The starting design was an 87-residue minibinder of three helices, modelled against an AcrR family transcriptional regulator from Nonomuraea. Its second and third helices lay across a mostly helical surface and supplied most of the contacts.

Target sequence: MDHRLIQAALECIATYGYRKTSLSDVAAKAGVSRATVYRAFGSKDRMGELVVRHEGARFIEQIQEIFAAEEPPQEQIARSVEFALEFTGNHDVLQRMLMEEPEELFTMLIERPGHTAFITFLTEGMAPFLAAGPNAHLLRVTPEQAVEFTTRVILSLIAHPTTSLGGSAEIARFIWAAIGRPASPA

Starting design: DEEEAKEFEEVSKSQFKKFKAIFAKYEAKYLELKAQWKKDIADLLANTELGTQETQQGLLAAFRTFLRRVEASDAEFDAELDVVQAE

Modelled complex:
């Protein structure tokens, strides 16, 4: 269910955009009946939510692995910045939406009735890693605040990639200056 | 709601109500699974017998377990929808 129908949904959204994608389009792409797709998703709004949950889970797993590695905190943040920009840059749906439907993508960042904001989901998955990590004692803020601040900076870079802040290492330095104490010289 | 009804071509009003009830049930199940995941996180963070690396590996495993449970819940959801479809 999830992989085949989710993949068909992703392909439709990449081709037609989110607004113009229908459950009938997804059924045609997946090679299944309309009834099968309506049964699996229920509505277009729920289809969108399930796609975000699926893609978001994959993203969170990769960020967790970055923070599970024994590295200085600035390096972990730099790799997270690089990964987020690479994930977005290589993602046909996100690229289509950033270029042609940025308002739809933006609503995924804003908490709305009946929808879980991606920032909330990411914080739930990542704050414990920071709290339990070897660099927890270096944080100047709560793990939740550290995740939220970092996420908001990265989302801004995704929305507007042109920046004078420099590359991922320089951006990570700015972020760490806000959320952490100096680490031992690396 | 009216957008959802539009996308359910020719589904009877009775079936539409049943589908919506099933959707609400499994959204509640998703939230329950998230609550269990948060509990698993709290248990891991409170376990003083685990080292840093063991705790982080446990957190990774807890997230993967949550994802597997969501996938299993989706399969149960499909089975319930099959019953309503057959009516």

At one end of the interface, binder F8, F23 and L81 rested on target Y38, G42 and R39, respectively. In the middle, binder E27 paired with target R46 and R53, and farther along, binder W37, L59 and F63 covered parts of target F121 to F129. All structures and binding outcomes described here were computed, not measured.

The first mutant changed F to R at position 16, in the second helix, where phenylalanine had no stable contact with the target. On evaluation, it was predicted to bind far more strongly than the starting design. The arginine only grazed target Y38, but binder E3 gained a salt bridge to target R34 and binder G51 a backbone hydrogen bond to target A132. A polar residue may have suited this position better, although its own contact hardly explained so large a gain. This mutant became the working design.

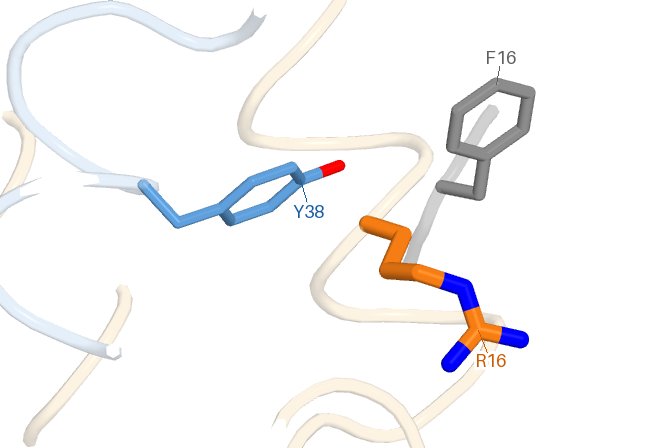
F to R at position 16, with the old side chain in gray, the new one in orange and target Y38 in blue. Here and below, any dashes link polar atoms that lie close in one sampled model; a bond that most other predictions lack is treated as absent in the text.

D to Y at position 82 altered a third-helix aspartate that lightly touched target R39. Following this replacement, the binder was predicted to bind more weakly than the working design. Tyrosine found no lasting partner, and contacts elsewhere lapsed, including that of binder F63 with target F121. A negative charge probably suited the neighborhood of the arginine better, and aspartate was retained.

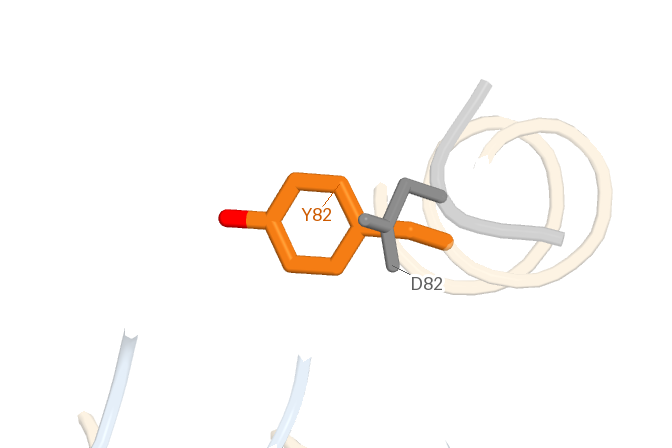
D to Y at position 82, with the earlier binder superimposed on the new pose.

F to M at position 66 exchanged a third-helix ring that rested on target F121. With the binder carrying methionine, affinity was expected to hold about steady. The new side chain made no consistent target contact, suggesting that the ring's contact had contributed little. The working design stayed unchanged.

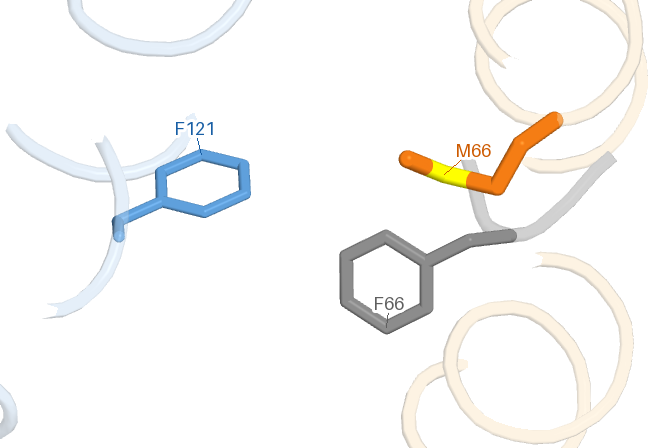
F to M at position 66, shown with target F121.

W to F at position 37 shrank a second-helix side chain that lay against target F121, E124 and G125. As far as predicted binding went, the replacement was highly detrimental. The mutant could not be placed reliably on the target, so its contacts were uncertain. Glycine leaves a shallow hollow on a helix surface, and the broad tryptophan ring may have covered target G125 as phenylalanine could not. Tryptophan was kept.

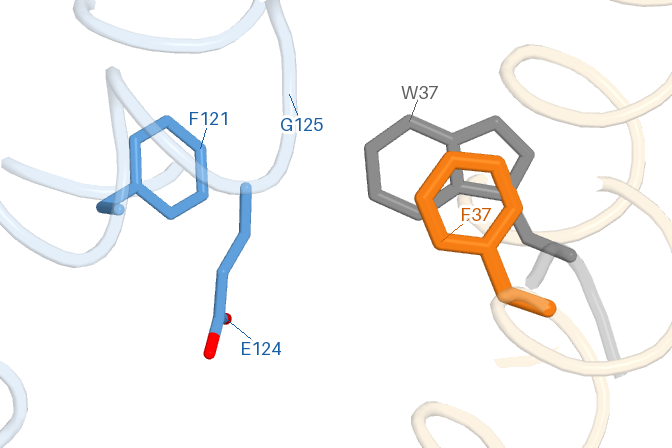
W to F at position 37, shown with target F121, E124 and G125.

G to S at position 51 added a side chain to a loop residue whose backbone was hydrogen-bonded to that of target A132. When evaluated, the mutant had weaker predicted binding than the working design and was set aside. The hydrogen bond disappeared, while binder T52 settled against target G133 and P134. Glycine can adopt backbone angles that other residues resist, so serine may have reshaped the loop.

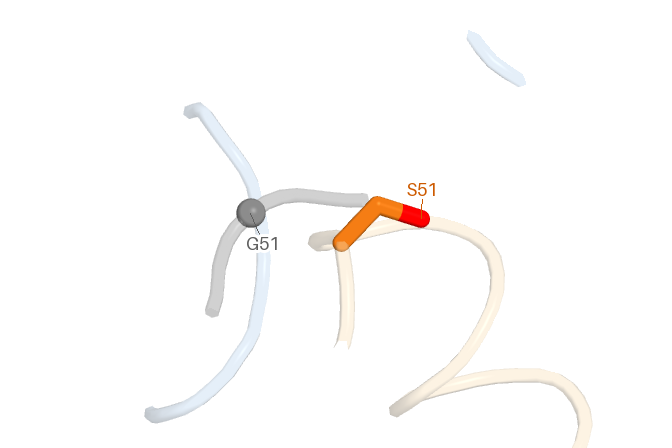
G to S at position 51, with the earlier binder overlaid on the new pose.

F to W at position 23 enlarged a second-helix ring that touched target R39 and G42. After this replacement, the binder was predicted to hold the target more strongly. Tryptophan kept both contacts, reached target Y38 and R46, and hydrogen-bonded to the backbone of target R39. Its larger surface and its ring NH, a donor that phenylalanine lacks, probably outweighed losses such as the salt bridge from binder E27 to target R46. The replacement joined the working design.

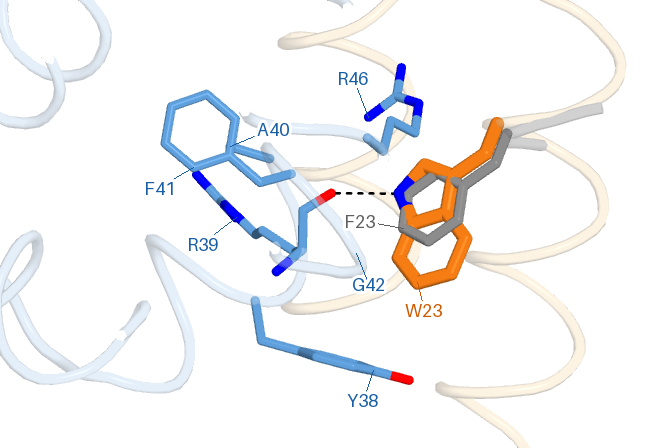
F to W at position 23, shown with target Y38 through G42 and R46.

W to R at position 37 put a flexible, charged chain in place of the ring on target F121, E124 and G125. With arginine in the binder, affinity was expected to fall. It merely brushed target Q64 and G125, and binder K34 and K38 both lost their salt bridges to target E124. Arginine apparently could not provide the same broad packing surface, so tryptophan remained.

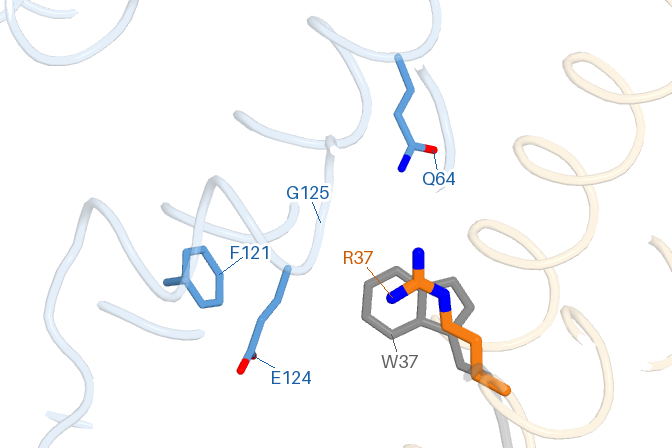
W to R at position 37, shown with target Q64, F121, E124 and G125.

E to Y at position 27 changed the second-helix glutamate paired with target R53. For computed binding, this was strongly detrimental, and the mutant was dropped. Tyrosine made only a glancing contact with target G114. The likely cause was the loss of a negative charge facing the target's arginine, which a neutral ring could not supply.

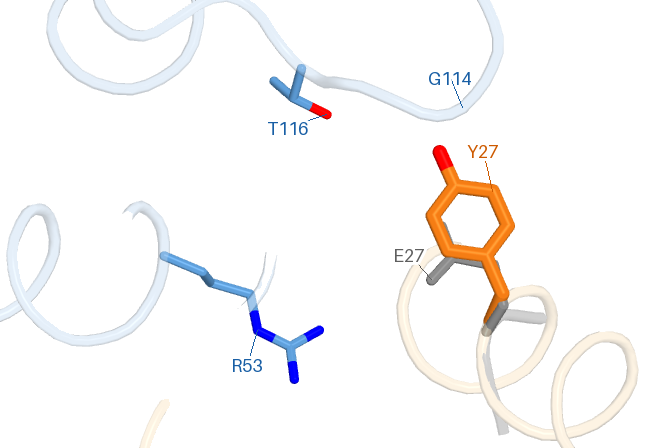
E to Y at position 27, shown with target R53, G114 and T116.

W to V at position 23 put a small, branched residue where tryptophan spanned target Y38, R39, G42 and R46. Evaluation predicted far weaker binding than for the working design, which kept its tryptophan. Valine reached only target R46, and the hydrogen bond to the target backbone was gone. Taken with the phenylalanine result, this suggested a site that rewarded a large ring, although valine's low helix propensity may also have mattered.

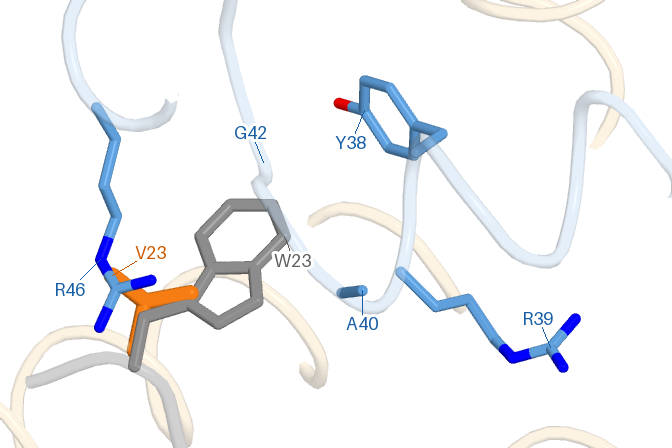
W to V at position 23, shown with target Y38, R39, A40, G42 and R46.

E to P at position 9 lay in the loop after the first helix, where glutamate had no regular target partner. Following the replacement, modelled binding was stronger. Proline only skimmed target R34, while the backbone bond from binder G51 to target A132 returned and binder T52 and T55 lost their contacts. Because proline restricts the backbone, it may have steadied the loop in a useful shape. It was carried into the working design.

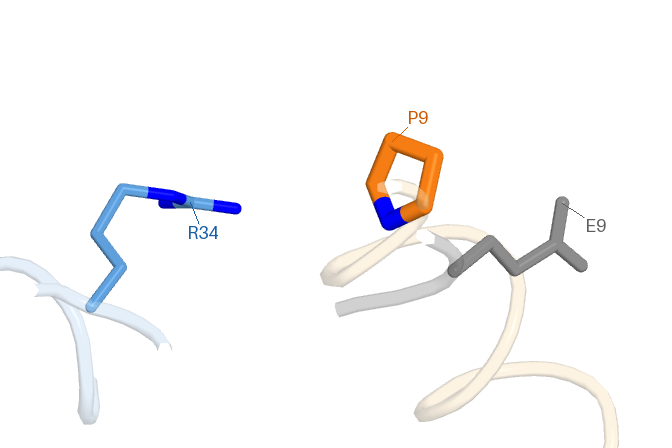
E to P at position 9, shown with target R34.

W to F at position 37 was then made in this updated design, where tryptophan still covered target F121, E124 and G125. Once the binder carried phenylalanine, its predicted affinity fell sharply. The smaller ring held no stable contact, and binder K34 came away from target F121. Both replacements at this position thus pointed to a need for the size and shape of tryptophan, which was retained.

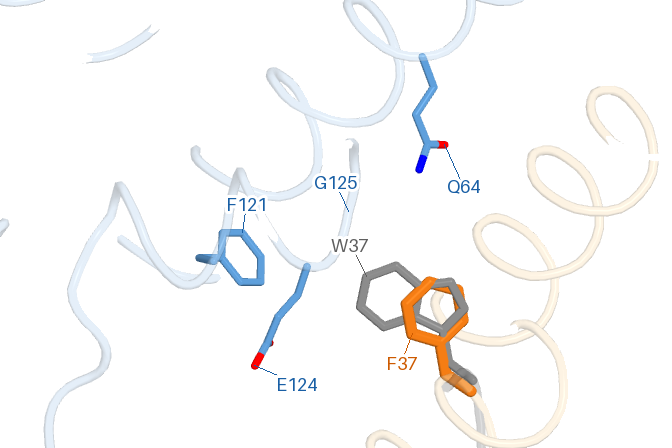
W to F at position 37, shown with target Q64, F121, E124 and G125.

E to D at position 71 shortened a third-helix side chain that just reached target H3. As far as predicted binding was concerned, the replacement was about neutral, and it was not adopted. Aspartate kept the charge but lost the faint contact, which had probably mattered little.

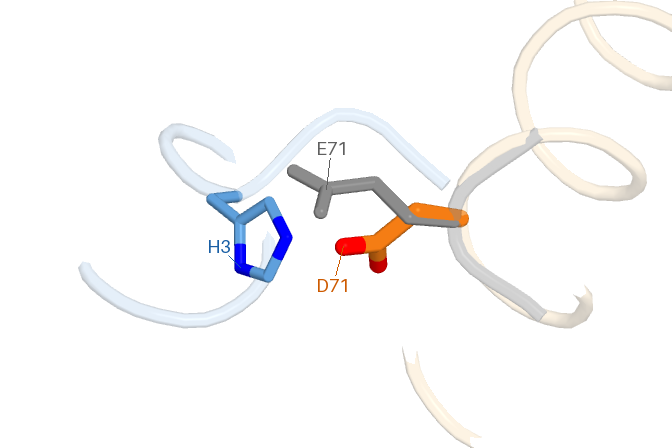
E to D at position 71, shown with target H3.

K to Y at position 34 changed a second-helix lysine that leaned on target F121 and formed a salt bridge with target E124. On evaluation, the mutant was predicted to bind about as strongly as the working design. Tyrosine lay against both residues and hydrogen-bonded to the glutamate, apparently an even exchange for the charge pair. Lysine stayed.

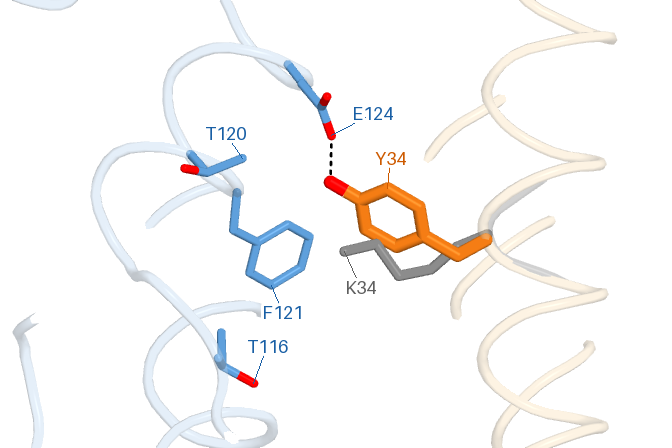
K to Y at position 34, shown with target T116, T120, F121 and E124.

E to N at position 7 removed the charge from a first-helix residue joined to target R34 by a backbone hydrogen bond. Following this replacement, computed binding was much as before. The bond persisted, and binder E4 gained a contact with target L23. An interaction made through the backbone presumably depended little on side-chain charge. The replacement was not carried forward.

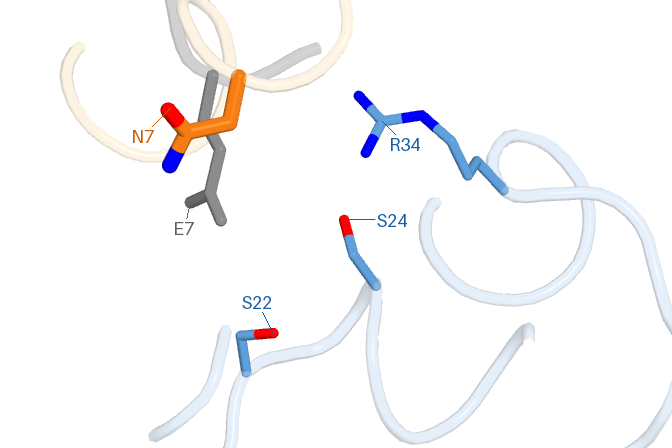
E to N at position 7, shown with target S22, S24 and R34.

D to E at position 74 lengthened a third-helix side chain resting on target M1. With glutamate in the binder, affinity was expected to stay roughly level. It kept the contact and added a hydrogen bond to the backbone of target M1, while other contacts came and went, with binder F77 leaving target A40. These changes may have cancelled out, and aspartate was kept.

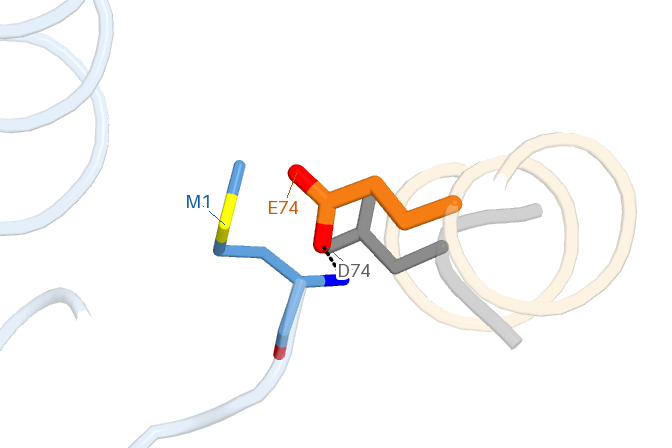
D to E at position 74, shown with target M1.

Q to I at position 56 altered a third-helix glutamine that hydrogen-bonded to the backbones of target F67 and F129 and touched target A68 and F129. In terms of modelled binding, the replacement was essentially neutral. Isoleucine gave up the hydrogen bonds but nestled against target A68, F129 and A132, so nonpolar packing probably compensated. The working design kept glutamine.

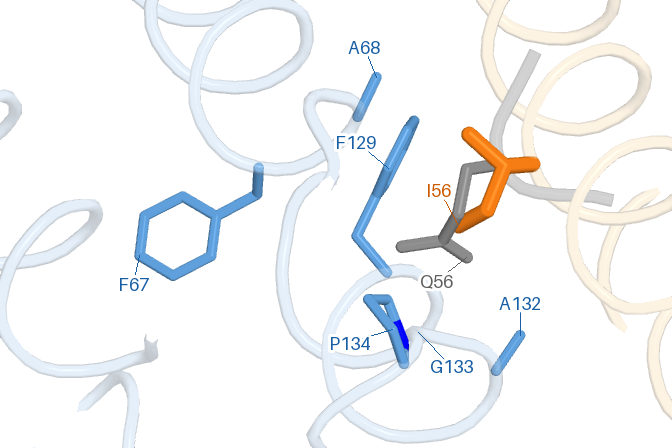
Q to I at position 56, shown with target F67, A68, F129 and A132 through P134.

The best design overall combined F to R at position 16, F to W at position 23 and E to P at position 9. It was predicted to bind far more strongly than the starting design, and its interface was modelled with confidence.

Final design: DEEEAKEFPEVSKSQRKKFKAIWAKYEAKYLELKAQWKKDIADLLANTELGTQETQQGLLAAFRTFLRRVEASDAEFDAELDVVQAE

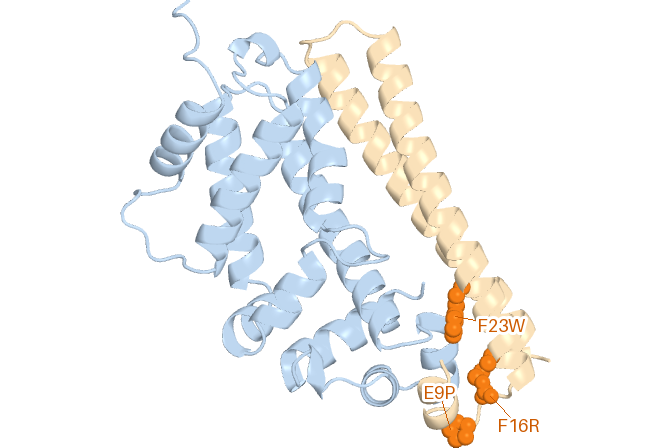
The final complex, with the target in pale blue, the binder in pale orange and the side chains that differ from the start as orange spheres.

Against this target, the predictions favored two tryptophans and an intervening acid on the binder's second helix. Binder W23 covered target Y38, R39, G42 and R46 and bonded to the backbone there, binder E27 paired with target R53, and binder W37 lay over target F121, E124 and G125. Smaller side chains at either tryptophan, arginine at position 37 and tyrosine at position 27 were all disfavored.

Around this core, the predictions preferred binder R16 and P9, neither of which made much direct contact, along with glycine over serine at position 51 and aspartate over tyrosine at position 82, near target R39. Binder L59 and F63 supplied nonpolar packing and binder R64 paired with target E61 and E65, but these positions were never varied. Binder positions 7, 34, 56, 66, 71 and 74 each tolerated the one alternative tried, and even an added hydrogen bond there brought no clear gain in predicted affinity.